# Side-chain substitutions in a minibinder for a DinB family protein

The target is a DinB family protein from the Terrabacteria group: MSEQQSANGQQRLFNGLIATYRELNLKVRPQPEARLSLGRSGETVRDVIIELRDIELRFSQALKDRLTGAAMADVLAGEDASTQLEIPSPDDTTSEVLSQFGTARESTLAMLQQMPPETWDDQSLGELTIRDATDSLLANDAEHLEQIVTLLGSPSGS

The starting binder has 86 residues: DFYEAFEEVLRSIMKIAGFDPSPHPFFLHEDLDFLSPEELVEIVKAFIPTFARLFGLDPEKIEKAEKLYKELLDAYEEYKEEEEEQ

This is the structural model for those sequences.
Amino acid sequence: MSEQQSANGQQRLFNGLIATYRELNLKVRPQPEARLSLGRSGETVRDVIIELRDIELRFSQALKDRLTGAAMADVLAGEDASTQLEIPSPDDTTSEVLSQFGTARESTLAMLQQMPPETWDDQSLGELTIRDATDSLLANDAEHLEQIVTLLGSPSGS
Amino acid sequence: DFYEAFEEVLRSIMKIAGFDPSPHPFFLHEDLDFLSPEELVEIVKAFIPTFARLFGLDPEKIEKAEKLYKELLDAYEEYKEEEEEQ
């Protein structure tokens, strides 16, 4: 794979991770909390954003560990990221949880920027590469954004 | 002004957490002109518990970050007073 193709791929992932936060801010913050956290049954927008935050905390922790020579952890295999990191009070609003996600993603992007380009495909510490893990993170973003759009579009009369 | 205070405070909190704030201290929070000052204050508030959790900040660093957050609140109050005078 050429250096240009590799650099374009990393930039696409970086830009996609940034775009997720922008889209969440535009779609979620204007909504009243009752629309985001109240439902008859099933998953709410708040639940989806909590999942995004928890996944991001695990991913950011895995990158921090990688900077110190640890293998990349499977960021989607963790059963409960909350057992490794204390979760904020259940009284946090959806806007507050989104802000927590954004803070965690800022640290993710800062650490990804520090990774030397040659390390993104390195398998010397384990088969899961930074590139594959980041690609999975972005795909997960897209799935959660689709869920949020669906939940926000349901029974809207505006 | 308030937006300059927001950037300085956020940069300082990132530095407390061990990130080099230069040349690109922010990737997500640099272009947030679509958010209200109140939402920007909320974002800075969220950095403290999140970074304490991720990076294990000791109580002294948490206190420093909370003082910076209070500086942002002061800037926000000044911004509100200027808006009311206009």
């Amino acid at each position: 794979m050429s250096e240009q193709q590799s650099a374009n791929g990393q930039q696409r992932l970086f830009n996609g991770l940034i775009a997720t936060y922008r889209e969440l801010n535009l779609k979620v913050r204007p909504q009243p909390e009752a629309r985001l956290s109240l439902g008859r049954s099933g998953e709410t927008v708040r639940d989806v954003i909590i999942e995004l935050r928890d996944i991001e905390l695990r991913f950011s922790q895995a990158l921090k560990d990688r900077l110190t020579g640890a293998a990349m952890a499977d960021v989607l295999a963790g059963e409960d990221a909350s057992t490794q990191l204390e979760i904020p009070s259940p009284d946090d609003t959806t806007s507050e949880v989104l802000s927590q996600f954004g803070t965690a993603r800022e640290s993710t992007l800062a650490m990804l920027q520090q990774m030397p380009p040659e390390t993104w495909d390195d398998q010397s510490l384990g088969e899961l590469t930074i590139r594959d893990a980041t690609d999975s993170l972005l795909a997960n973003d897209a799935e959660h954004l689709e869920q949020i759009v669906t939940l926000l579009g349901s029974p809207s009369g505006s | 002004d308030f937006y300059e205070a927001f950037e300085e405070v956020l940069r300082s909190i990132m530095k407390i957490a061990g990130f080099d704030p230069s040349p690109h201290p922010f990737f997500l929070h640099e272009d947030l002109d679509f958010l209200s000052p109140e939402e920007l204050v909320e974002i800075v508030k969220a950095f403290i518990p999140t970074f304490a959790r991720l990076f294990g900040l000791d109580p002294e660093k948490i206190e420093k970050a909370e003082k910076l957050y209070k500086e942002l609140l002061d800037a926000y109050e000044e911004y509100k007073e200027e808006e009311e005078e206009q």

The site is mostly helical. A binder loop lies against the target's Ile18, Tyr21, Arg22 and Asn25 and reaches Glu106 and Leu109. The binder's second helix runs from the target's Arg29 past Thr103 to Lys64.

Nothing here is measured: every structure and outcome is a prediction.

## Leucine 35 to lysine

Problem: Is predicted binding preserved in the leucine 35 to lysine variant?

Solution: No, it falls sharply. The binder's Leu35 only grazes the target's Asn25 and Arg29, and the variant cannot be placed reliably. A positive charge beside that arginine may be repelled.

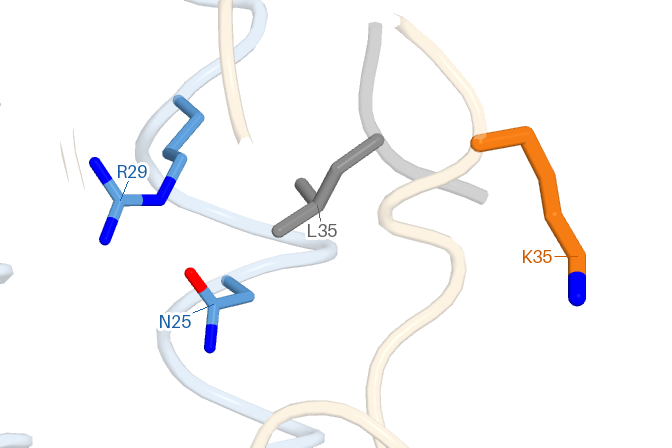
Leucine 35 (gray) to lysine (orange), overlaid on the earlier pose, with target Asn25 and Arg29 (blue). Each close-up shows one of several predicted models, with close polar atoms joined by dashes; the description keeps to bonds found in a majority of the models.

## Leucine 54 to lysine

Problem: Is modelled binding preserved, improved or reduced by changing leucine 54 to lysine?

Solution: Reduced. In the second helix, leucine rests on the target's Leu57 and Ser60, and its backbone hydrogen-bonds to Lys64. Lysine instead meets the target's Gln61 and forms a salt bridge with Glu86 as the binder shifts. The new charge pair apparently cannot replace the lost packing.

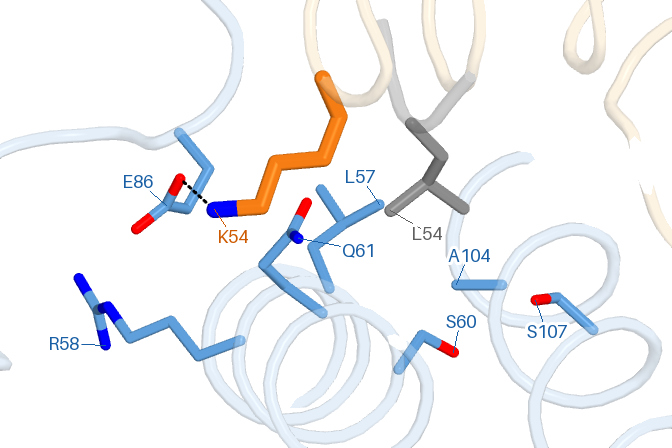
Leucine 54 to lysine, with target Leu57, Ser60, Gln61 and Glu86.

## Leucine 28 to tryptophan

Problem: Should the leucine 28 to tryptophan variant bind less or more avidly than the best design so far?

Solution: Less avidly, the prediction says. This loop leucine nestles among the target's Ile18, Tyr21, Gly102, Arg105, Glu106 and Leu109. Tryptophan yields no dependable pose, perhaps because it is too bulky for that pocket.

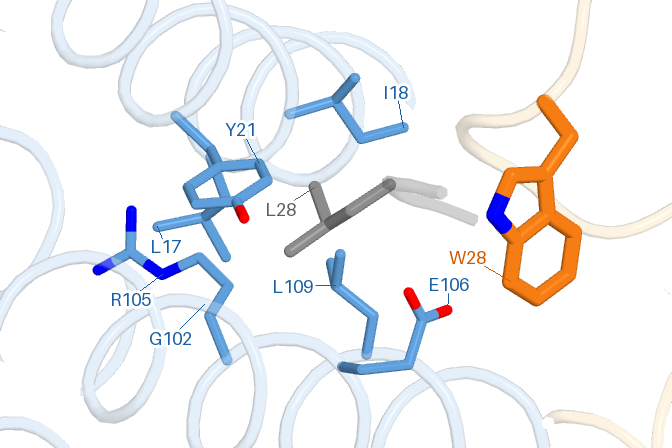
Leucine 28 to tryptophan, overlaid on the earlier pose, with target Ile18, Tyr21 and Leu109.

## Aspartate 31 to valine

Problem: Does predicted binding survive changing aspartate 31 to valine?

Solution: Yes, essentially unchanged. Aspartate skims the target's Arg22, whereas valine leans on Tyr21. The binder's Glu30 pairs with that arginine while its Phe27 loses some packing, so gains and losses may cancel. The substitution is not kept.

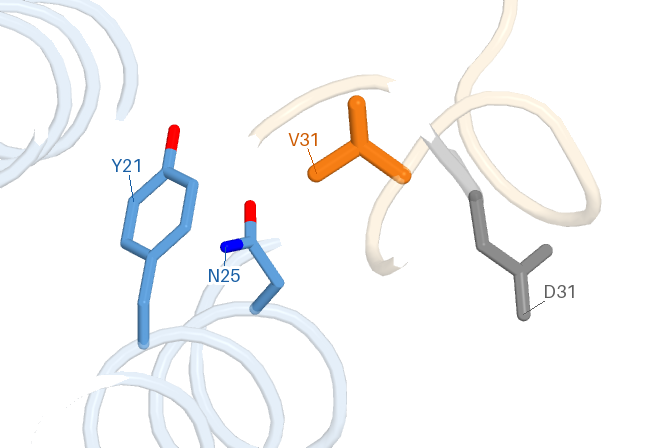
Aspartate 31 to valine, with the old binder overlaid on the new pose, beside target Tyr21 and Asn25.

## Leucine 28 to phenylalanine

Problem: Does changing leucine 28 to phenylalanine preserve, improve or reduce computed binding?

Solution: It reduces it. Leucine's close fit between the target's Ile18 and Leu109 gives way to an uncertain pose. A flat ring may suit this pocket less well than a branched chain.

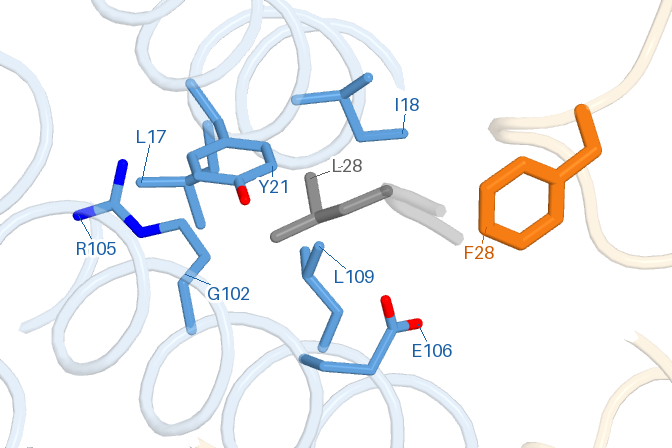
Leucine 28 to phenylalanine, overlaid on the earlier pose, with target Ile18, Tyr21 and Leu109.

## Phenylalanine 27 to aspartate, isoleucine 43 to valine

Problem: With phenylalanine 27 to aspartate and isoleucine 43 to valine, is predicted binding weaker or stronger?

Solution: Far weaker, and no reliable pose emerges. The binder's Phe27 covers the target's Phe14, Glu106, Leu109, Ala110 and Gln113, while its Ile43 makes only glancing contact. A carboxylate on that largely nonpolar patch is a plausible culprit, but the two effects cannot be separated.

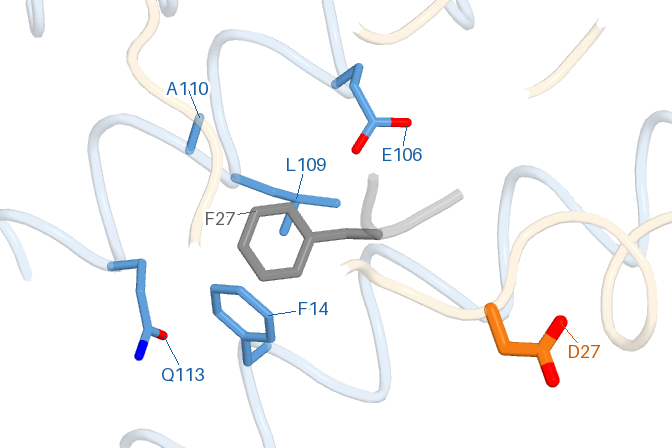
Phenylalanine 27 to aspartate, overlaid on the earlier pose, with target Phe14, Glu106 and Leu109.

## Phenylalanine 34 to tyrosine

Problem: Is modelled binding preserved in the phenylalanine 34 to tyrosine variant?

Solution: Preserved and improved, making this the best design so far. The loop's ring stays against the target's Arg22, Asn25 and Leu26 and adds a hydrogen bond to Asn25. Tyrosine plausibly suits this partly polar surface by offering a hydroxyl without sacrificing packing.

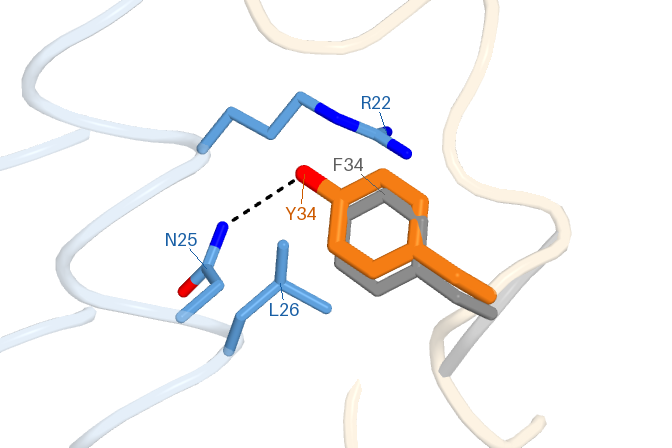
Phenylalanine 34 to tyrosine, with target Arg22, Asn25 and Leu26.

## Phenylalanine 27 to tyrosine

Problem: Is predicted binding preserved, improved or reduced by changing phenylalanine 27 to tyrosine?

Solution: Preserved. Tyrosine loses touch with the target's Ile18 but keeps Phe14, Leu109, Gln113 and the backbone hydrogen bond to Glu106. The hydroxyl seems to add nothing, and phenylalanine stays.

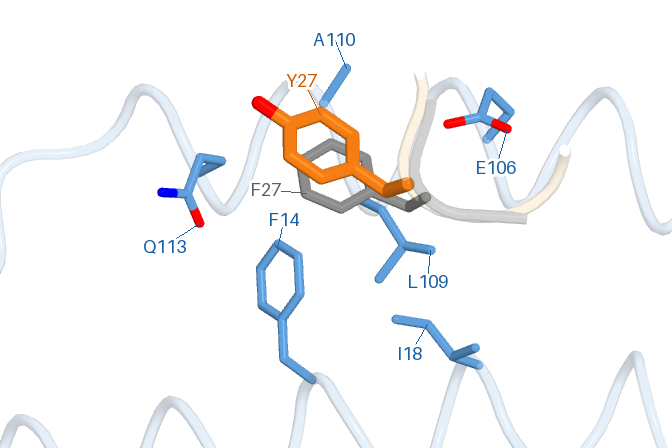
Phenylalanine 27 to tyrosine, with target Phe14, Ile18, Leu109 and Gln113.

## Proline 25 to valine, threonine 50 to valine

Problem: Do proline 25 to valine and threonine 50 to valine together lower or raise predicted avidity?

Solution: They raise it, and both are carried forward. Neither residue at loop position 25 holds a target contact. In the second helix, Val50 keeps threonine's contacts with the target's Thr103 and Ala104 and adds Gln100. Swapping a hydroxyl for a methyl may improve packing, though either substitution could be responsible.

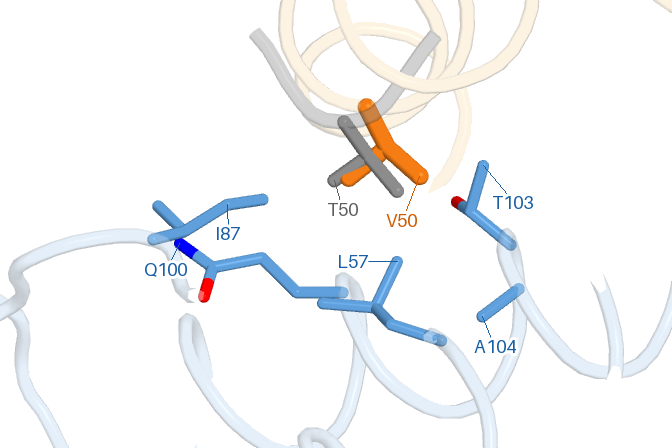
Threonine 50 to valine, with target Gln100, Thr103 and Ala104.

## Aspartate 33 to proline

Problem: Does computed binding hold up in the aspartate 33 to proline variant?

Solution: No, it drops. Neither residue consistently touches the target, and the binder's distant Arg53 loses the target's Ile87. These contacts explain little; proline may constrain the loop unfavorably.

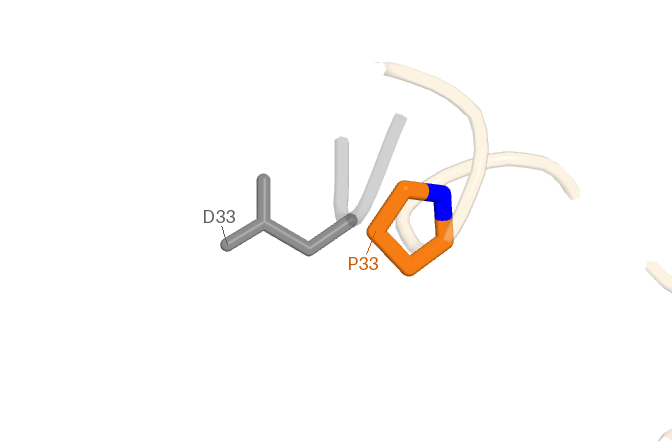
Aspartate 33 to proline, with no target residue close enough to draw.

## Methionine 14 to asparagine

Problem: Does changing methionine 14 to asparagine preserve, improve or reduce modelled binding?

Solution: It reduces it. Methionine reaches from the first helix to the target's Glu106, and the shorter, polar asparagine apparently cannot. The binder's Phe55 also slips off the target's Lys64.

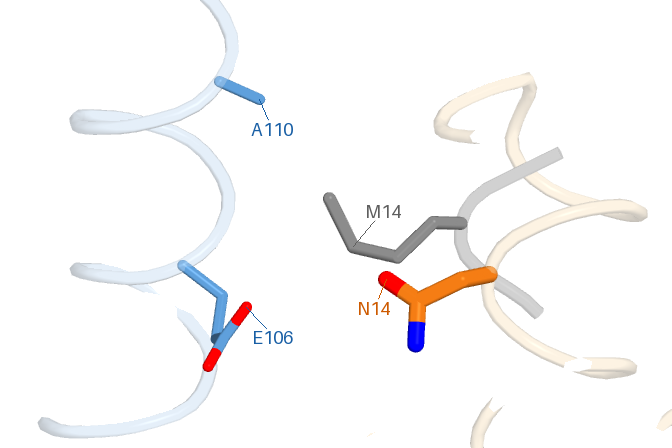
Methionine 14 to asparagine, with target Glu106 and Ala110.

## Leucine 28 to histidine, phenylalanine 55 to glutamine

Problem: With leucine 28 to histidine and phenylalanine 55 to glutamine, is predicted binding less or more avid?

Solution: Less avid. Histidine holds none of leucine's pocket contacts. At the second helix's interface, Gln55 hydrogen-bonds to the target's Lys64 but gives up phenylalanine's contact with Ser107. Either loss could matter.

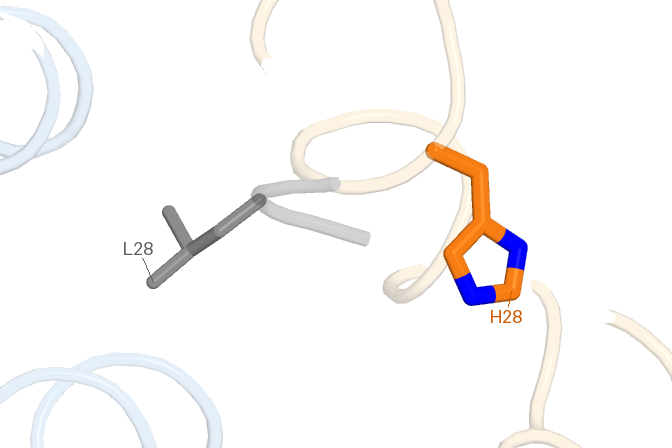
Leucine 28 to histidine, with the old binder overlaid on the new pose and no target residue within drawing range.

## Tyrosine 34 to histidine

Problem: Is predicted binding preserved in the tyrosine 34 to histidine variant?

Solution: No, it is reduced. Histidine hydrogen-bonds to the target's Arg22 and Asn25, but loses tyrosine's packing against Arg22 and Leu26. The larger ring's coverage seems to matter more than hydrogen bonds alone.

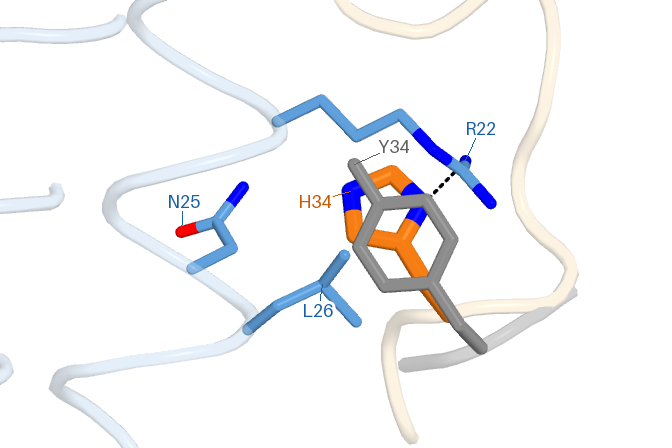
Tyrosine 34 to histidine, with target Arg22, Asn25 and Leu26.

## Leucine 28 to phenylalanine, with Val25, Tyr34 and Val50

Problem: In this updated binder, does changing leucine 28 to phenylalanine preserve, improve or reduce computed binding?

Solution: It roughly preserves it, although phenylalanine keeps none of leucine's pocket contacts steadily. The binder's Asp33 pairs with the target's Arg22, and its Ile43 meets Ser99, which may compensate. The cost evidently depends on context, and leucine stays.

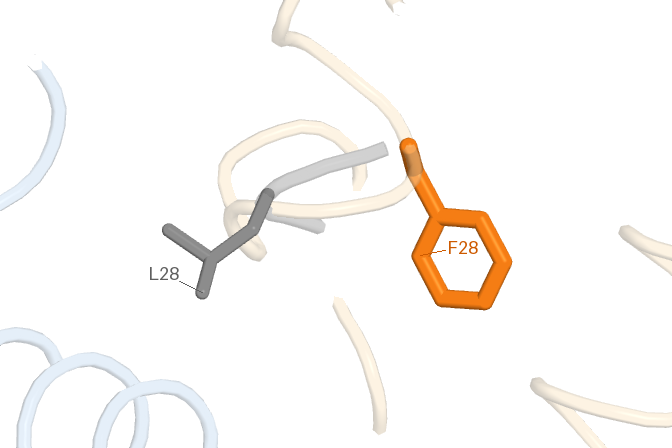
Leucine 28 to phenylalanine, with the old binder overlaid on the new pose and no target residue near enough to show.

## Phenylalanine 19 to serine

Problem: Is the phenylalanine 19 to serine variant expected to bind less or more avidly?

Solution: Less avidly. This loop phenylalanine covers the target's Ser107, Ala110 and Met111, none of which little serine holds. The binder's Leu28 also loses the target's Ile18 and Tyr21, suggesting that the ring helps seat the whole loop.

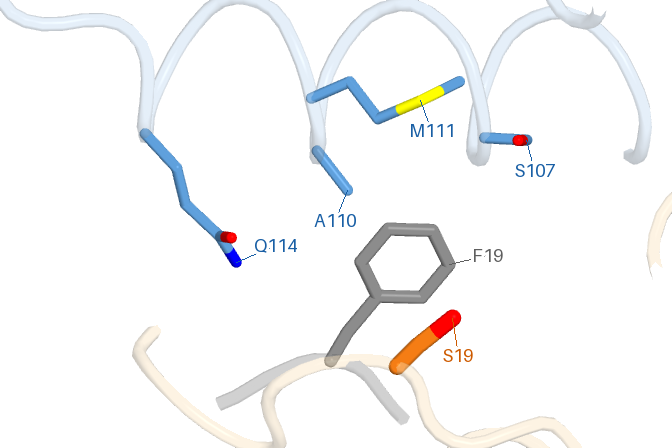
Phenylalanine 19 to serine, with target Ser107, Ala110 and Met111.

## Glutamate 39 to aspartate

Problem: Is modelled binding preserved in the glutamate 39 to aspartate variant?

Solution: Preserved and improved, so aspartate is kept. Early in the second helix, glutamate merely rests against the target's Arg29, whereas aspartate also forms a salt bridge. The shorter chain probably positions its charge better.

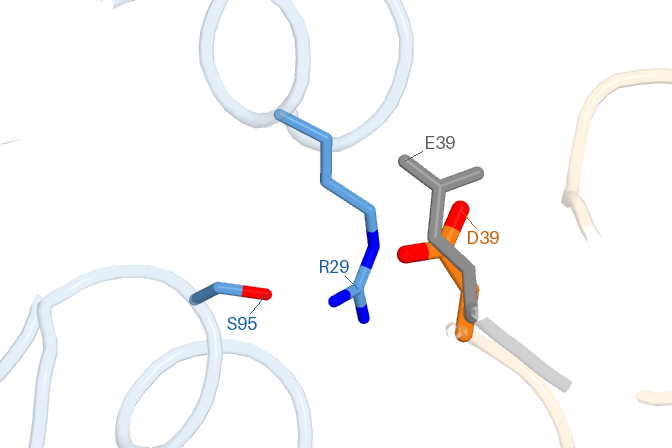
Glutamate 39 to aspartate, with target Arg29 and Ser95.

## What this target wants

The best design overall carries Val25, Tyr34, Asp39 and Val50, and is predicted to bind far better than the start: DFYEAFEEVLRSIMKIAGFDPSPHVFFLHEDLDYLSPEDLVEIVKAFIPVFARLFGLDPEKIEKAEKLYKELLDAYEEYKEEEEEQ

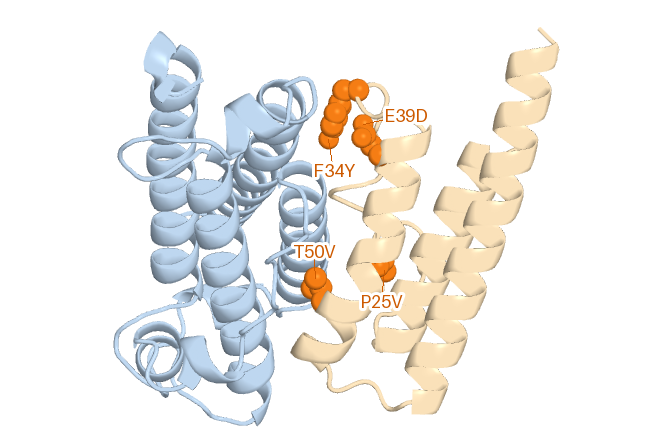
The final complex, with the target pale blue, the binder pale orange and substituted side chains as orange spheres.

In the binder's loop, the predictions favor phenylalanine at 19, leucine at 28, an aromatic ring at 27 and tyrosine at 34. In its helices, they favor methionine at 14, leucine at 54 and aspartate at 39, where it joins Glu42 in pairing with the target's Arg29. Valines at 25 and 50 are supported only as a pair. The binder's His29, Phe47 and Phe51 also contact the target, but are never varied.

The predictions disfavor lysine at binder position 35, proline at 33, tryptophan at 28 and small polar replacements for well-packed hydrophobic residues. New hydrogen bonds and salt bridges look most useful when the existing packing stays intact.